A surface rich in acidic side chains, with hydrophobic residues and an arginine scattered among them, poses a chemical problem: a binder has to cover the nonpolar parts without stripping charged groups of water and leaving them unpaired. The target here was a DUF6894 family protein from Mesorhizobium, and the binder was a nanobody. All structures and binding effects came from computation rather than measurement.

Target sequence: MPRFFFDLADDGEIHPDTEGVDLPTLESVENEATRALLEIVKDQKSHGFREVAFRVRDQASQLFVVKVTFELSREVRDG

Starting nanobody: QVQLVESGGGLVQAGGSLRLSCAASGFTISTWTSHWYRQAPGKEREWVAAIVGSGGDTHYADSVKGRFTISRDNAKNTVYLQMNSLKPEDTAVYYCNVYYLGPGYSQKNYWGQGTQVTVSS

Predicted starting complex, target first:
Amino acid sequence: MPRFFFDLADDGEIHPDTEGVDLPTLESVENEATRALLEIVKDQKSHGFREVAFRVRDQASQLFVVKVTFELSREVRDG
Amino acid sequence: QVQLVESGGGLVQAGGSLRLSCAASGFTISTWTSHWYRQAPGKEREWVAAIVGSGGDTHYADSVKGRFTISRDNAKNTVYLQMNSLKPEDTAVYYCNVYYLGPGYSQKNYWGQGTQVTVSS
């Protein structure tokens, strides 16, 4: 079963995945990366803008990137 | 202290059933990907089944599909492998493995000690 590595970029902080995990399909890899990324965003307070990404690779090559960008923009109103 | 403890192995006649348990302590497995692996004497360790952290999707090696069922009981913090219609070829030490992909900067990967399953003709 293939092994995949989920390198995390969290607002410029890089967290390499040195162990990896065996997952049976690319669909399960995509779903796990997405779930974990959203969990990471939910677990920390956001301060207007935050960008968190997994760069997913196997033993040979980088396969894809999944990214969550959170942005809180306030509109100025006269009132 | 993180720990995984497998149990439920034993000797069973071909055609019989066993349920293996992998009890986790020191962490919560509900969002973790869990695997069962097995290693027969003189062979490489092989993957048997997975329950993926997200949504609990299950996957099986072709050799066990339709006979084995992986499941997770979050209240008991335990992963199970229900093995039905056992064959002598299923004889092996069965290992539980769990992996966490989530908050923090460290990835977590834990293995149990293994439990012996022996299927007699």

Residues were numbered sequentially along each chain, not by an antibody scheme. The starting design served as the current lead until a candidate bettered it.

The first candidate carried Y99D in CDR3, which lowered predicted binding. The tyrosine had hydrogen-bonded to target D17 and rested against G20 and V21. The aspartate variant could not be placed reliably, but losing the ring and bringing a negative charge near D17 were plausible costs.

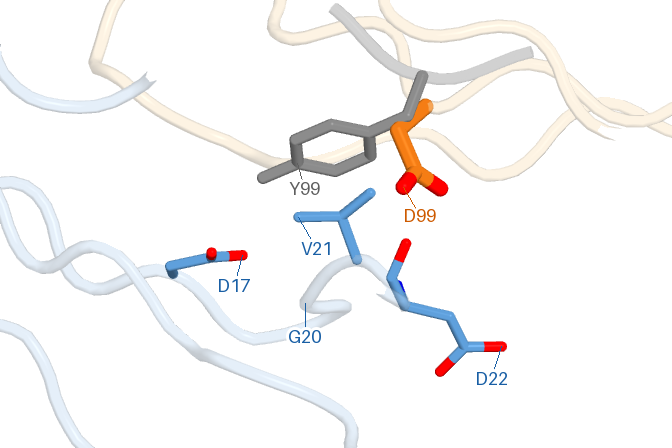
Y99D is laid onto the earlier design's pose, with the old side chain gray, the new one orange, and target D17, G20, V21 and D22 blue. These views use one predicted model apiece and draw its polar contacts as dashes; the description keeps to bonds found in a majority of the models.

Introducing L101I into CDR3 left the modelled affinity about unchanged. Leucine had touched target F6, A36 and F54, with a backbone hydrogen bond to R35, whereas isoleucine touched I40 and F54. Binder W32 and Y105 picked up contacts while P103 lost some. Either aliphatic side chain seemed to suit this hydrophobic patch, and the current lead kept leucine.

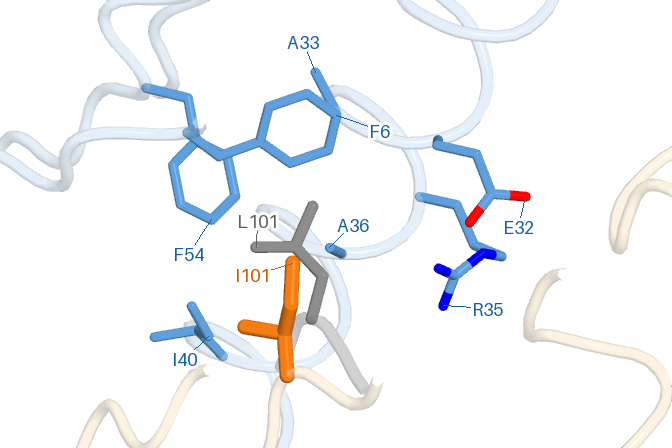
L101I is shown with target residues including F6, R35, A36, I40 and F54.

Where T31G was made in CDR1, predicted affinity climbed, and this candidate became the current lead. Threonine had only grazed target R35 and E39, and glycine made no lasting contact, but the pose shifted. Binder Y100 now lay against target R35 and hydrogen-bonded to it, and binder Y105 bonded to the backbone of target F6. In exchange, binder Y99 let go of target D17 and G20, and binder P103 of target I40. Removing the side chain may have let the nanobody settle into a better orientation.

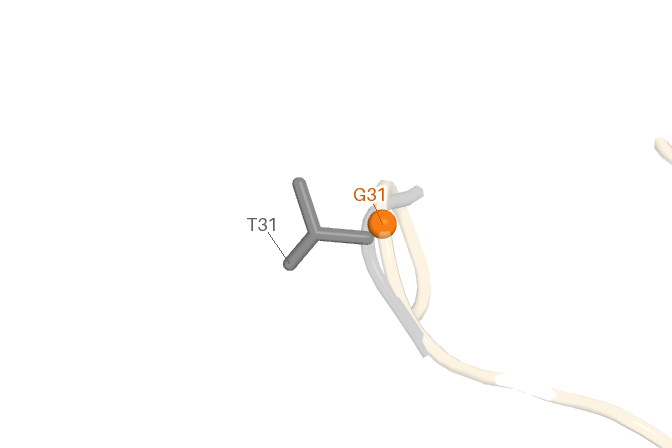
T31G is shown with the old binder laid onto the new pose and no target residue near enough to draw.

Modelling of Y100W in CDR3 placed it below the current lead. Tryptophan still leaned on target R35 but lacked the tyrosine's hydrogen bond to it. Binder Y105 also lost its bonds to the backbone of target F6 and H15, and binder P103 left target D43. The larger ring perhaps unsettled the loop.

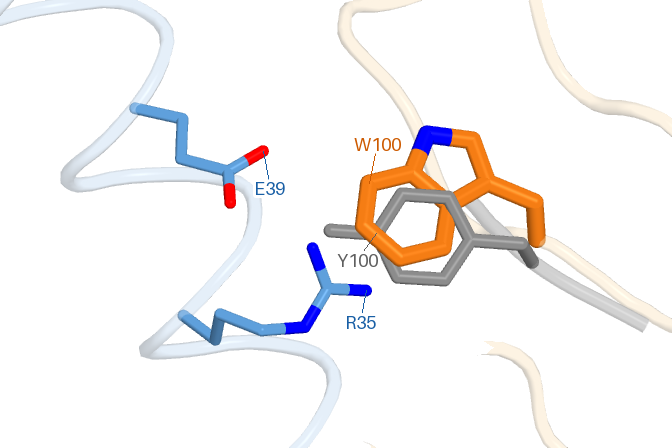
Y100W is shown beside target R35 and E39.

In CDR2, V52T lowered computed binding. Valine had sat against target P24, and no dependable pose emerged with threonine. Because the two side chains are similar in shape, the likely cost was a hydroxyl replacing a methyl at a nonpolar contact.

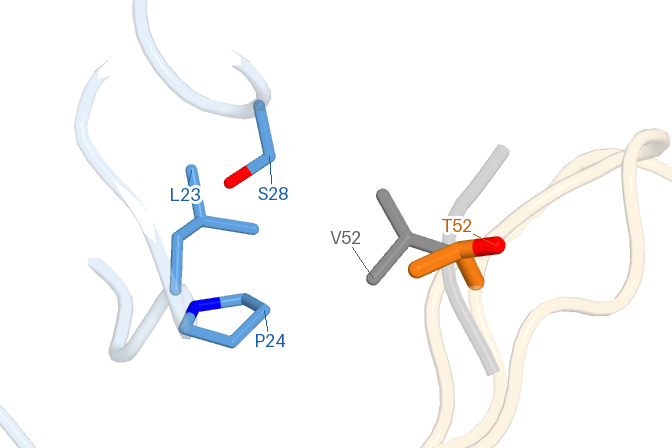
V52T appears with target L23, P24 and S28.

Introducing L101D into CDR3 sharply decreased the predicted affinity. The variant's position on the target was uncertain, so its contacts could not be read. A carboxylate would presumably be costly to bury among target F6, A36 and F54, in a patch that had accepted both leucine and isoleucine.

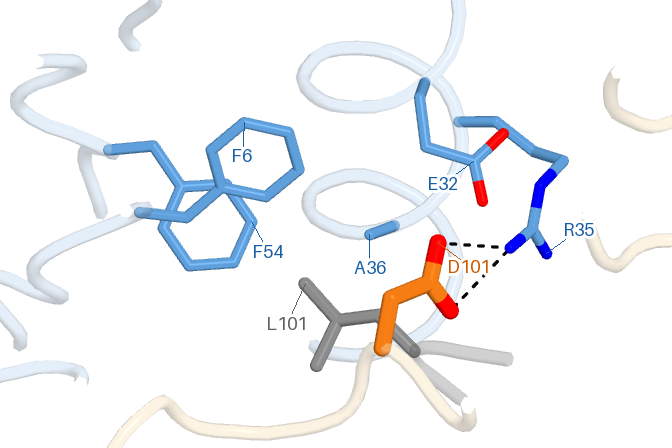
L101D is drawn with target F6, E32, R35, A36 and F54.

Where Q107R was made in CDR3, the expected affinity rose. Glutamine had hydrogen-bonded to target D17, while arginine formed a salt bridge with it and lay along both D17 and E19. A long, positive side chain appeared to complement this acidic loop, and the substitution joined T31G in the current lead.

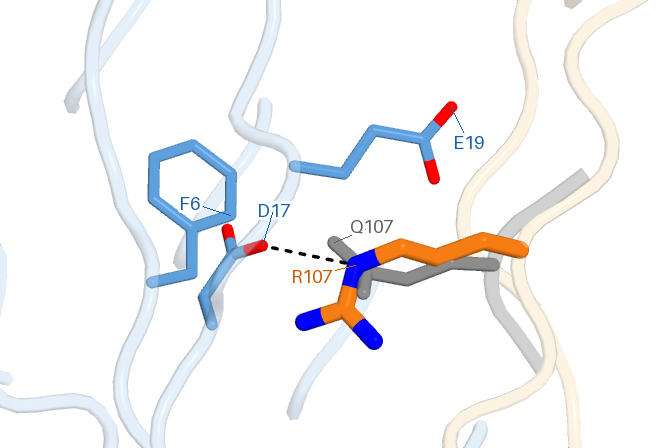
Q107R is shown near target F6, D17 and E19.

G102W in CDR3 left the nanobody a much weaker predicted binder. Glycine had just brushed E39 and I40 on the target helix, and the tryptophan variant gave no trustworthy pose. There was probably too little room for an indole without rearranging the loop.

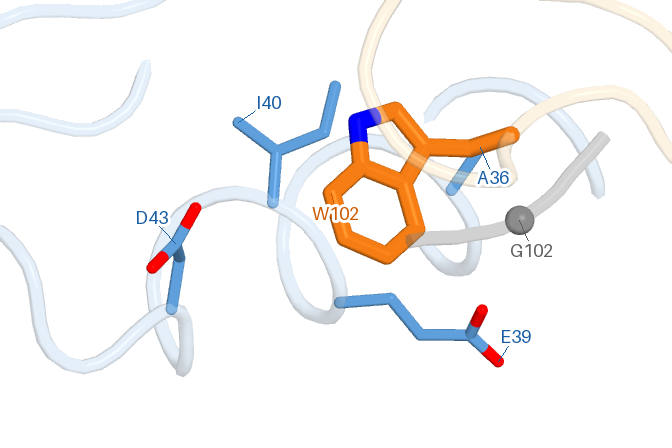
G102W appears alongside target A36, E39, I40 and D43.

Modelling of Y100R placed it far below the current lead. Arginine made a salt bridge with target E39, but it also put a positive charge close to target R35, where tyrosine had offered a hydrogen bond. Binder Y105 lost its hold on target F6, H15 and I40. New contacts from binder L101 to target E32 and from Y105 to target D10 apparently could not offset the repulsion and these losses.

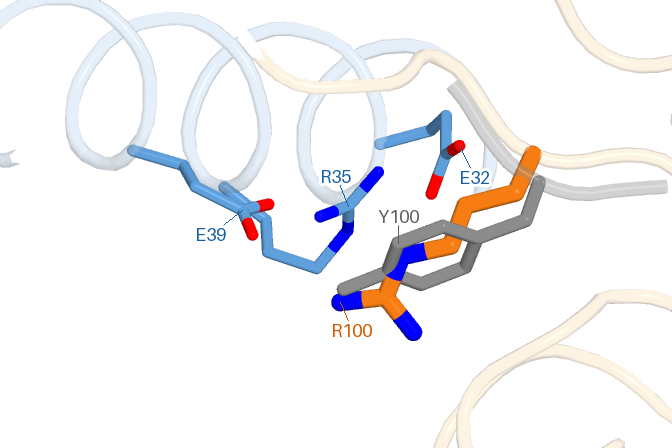
Y100R is shown with target E32, R35 and E39.

In CDR3, P103A raised predicted binding. Proline had rested against target E39 and D43. Alanine kept the D43 contact and made a backbone hydrogen bond to E39. Unlike proline, alanine has a backbone NH to donate, which may explain the gain. The substitution was carried forward with T31G and Q107R.

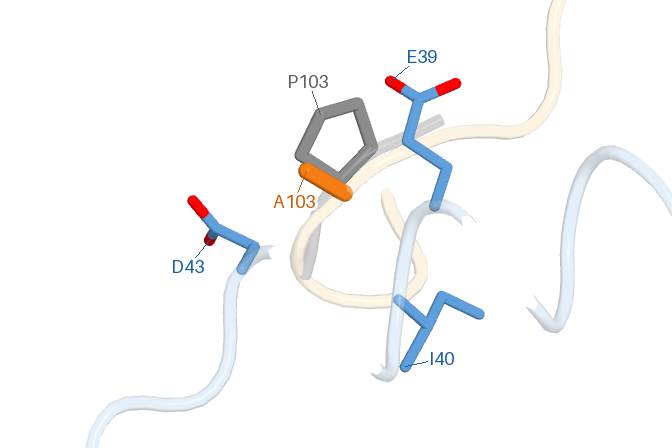
P103A is drawn next to target E39, I40 and D43.

Introducing Y100R into this updated lead greatly decreased its modelled affinity. Tyrosine had by now been hydrogen-bonding to both target R35 and E39. Arginine again paired with E39 at the price of a like charge beside R35, and binder A103 lost its contacts with target E39 and D43. Here too, the salt bridge seemed worth less than what it displaced.

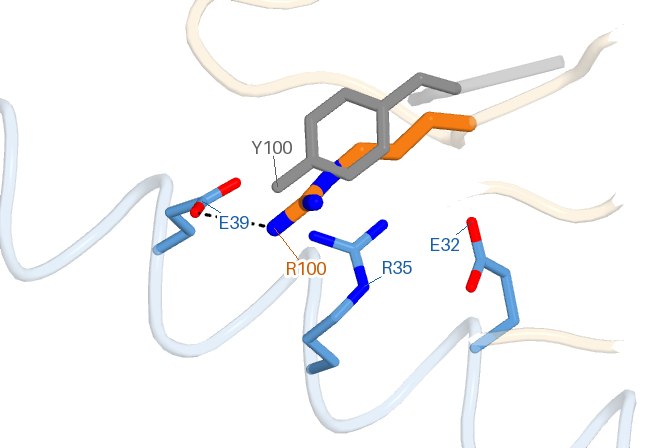
Y100R appears among target E32, R35 and E39.

Where W47V was made in the framework, computed affinity slipped. Tryptophan had touched target M1, and valine touched both M1 and D22, with binder A50 and H59 also reaching M1. However, binder Y105 lost its bonds to the backbone of target F6 and H15 and its contact with F54. The local contacts did not explain the decline, so the cost may have arisen at Y105.

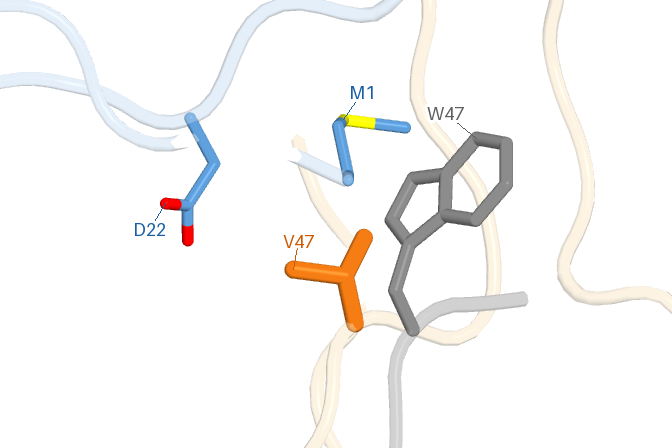
W47V is shown with target M1 and D22.

G102W, tried now with A103 beside it, left the nanobody a far weaker predicted binder. This time the tryptophan could be placed, against target L8, E39 and I40, where glycine had made hardly any contact. The backbone hydrogen bonds from binder L101 to target R35 and from binder A103 to target E39 disappeared, suggesting that the added bulk pried its neighbours off the helix.

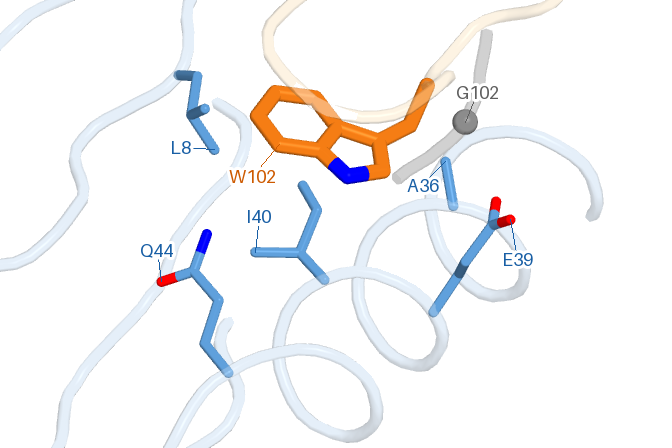
G102W is drawn with target L8, A36, E39, I40 and Q44.

Modelling of Y100Q put it far below the current lead. Glutamine found no stable partner, whereas tyrosine had engaged target R35 and E39. Binder Y99 returned to target D17 and G20, but binder A103 and Y105 lost hydrogen bonds. Taken with the tryptophan and arginine candidates, this suggested that the position needed both an aromatic ring and a well-placed hydroxyl.

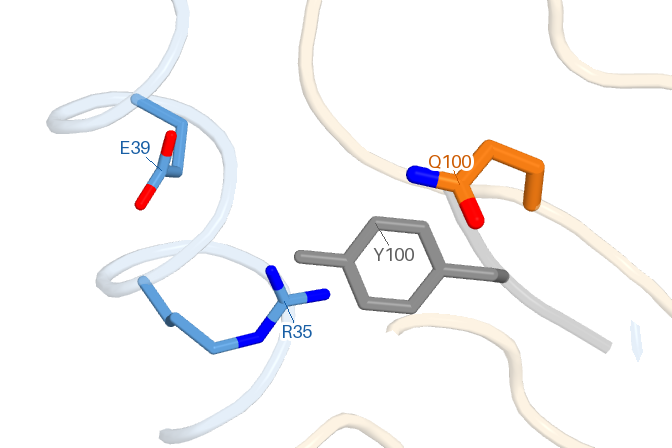
Y100Q is shown near target R35 and E39.

In CDR3, A103V lowered predicted binding steeply. Valine touched target E39 and D43 but lacked alanine's backbone hydrogen bond to E39, and binder Y105 lost its bonds to the backbone of target F6 and H15. Valine does have a backbone NH, so its branched side chain probably prevented the loop from presenting it as alanine had.

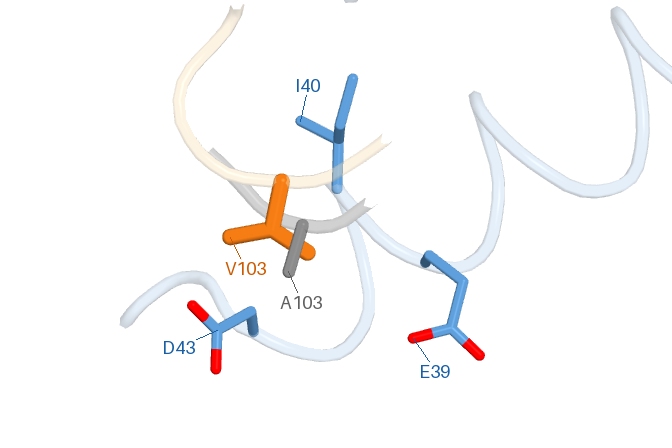
A103V appears beside target E39, I40 and D43.

Introducing V52F into CDR2 greatly decreased the expected affinity. No reliable pose showed what became of the valine's contact with target P24. Since polar threonine had also fared worse, the position seemed to call for a side chain both nonpolar and compact.

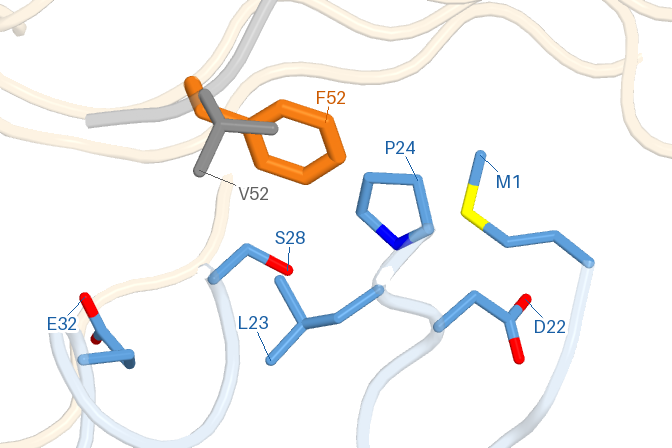
V52F is shown with target residues including L23, P24, S28 and E32.

The best design overall combined T31G, P103A and Q107R. Its predicted binding was far better than that of the start, and its interface was modelled with moderate confidence.

Final nanobody: QVQLVESGGGLVQAGGSLRLSCAASGFTISGWTSHWYRQAPGKEREWVAAIVGSGGDTHYADSVKGRFTISRDNAKNTVYLQMNSLKPEDTAVYYCNVYYLGAGYSRKNYWGQGTQVTVSS

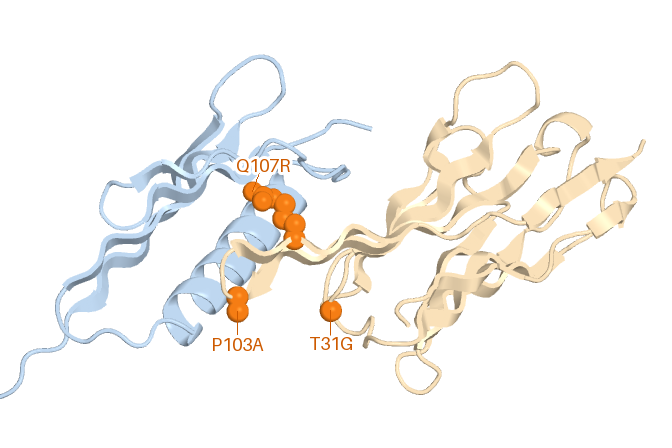
The whole final complex is shown with the target pale blue, the binder pale orange, and the side chains that differ from the start as orange spheres.

The predictions favored an interface carried mainly by CDR3. Along the target helix, they preferred binder Y100 against R35 and E39, leucine or isoleucine at 101 in the hydrophobic patch around target F54, glycine at 102, and alanine at 103 with its backbone bonded to target E39. Arginine at binder position 107 suited the acidic target residues D17 and E19. Binder Y105 was never substituted, but its bonds to the backbone of target F6 and H15 were lost in several poorer candidates. Outside CDR3, the predictions favored glycine at 31, tryptophan at 47 against target M1, and compact valine at 52 against target P24, while the untested binder H35 and Y37 hydrogen-bonded to target D22. They argued against aspartate at binder positions 99 or 101, a positive charge beside target R35, added bulk at binder positions 52, 102 or 103, and new contacts gained at the expense of the CDR3 hydrogen bonds to the helix.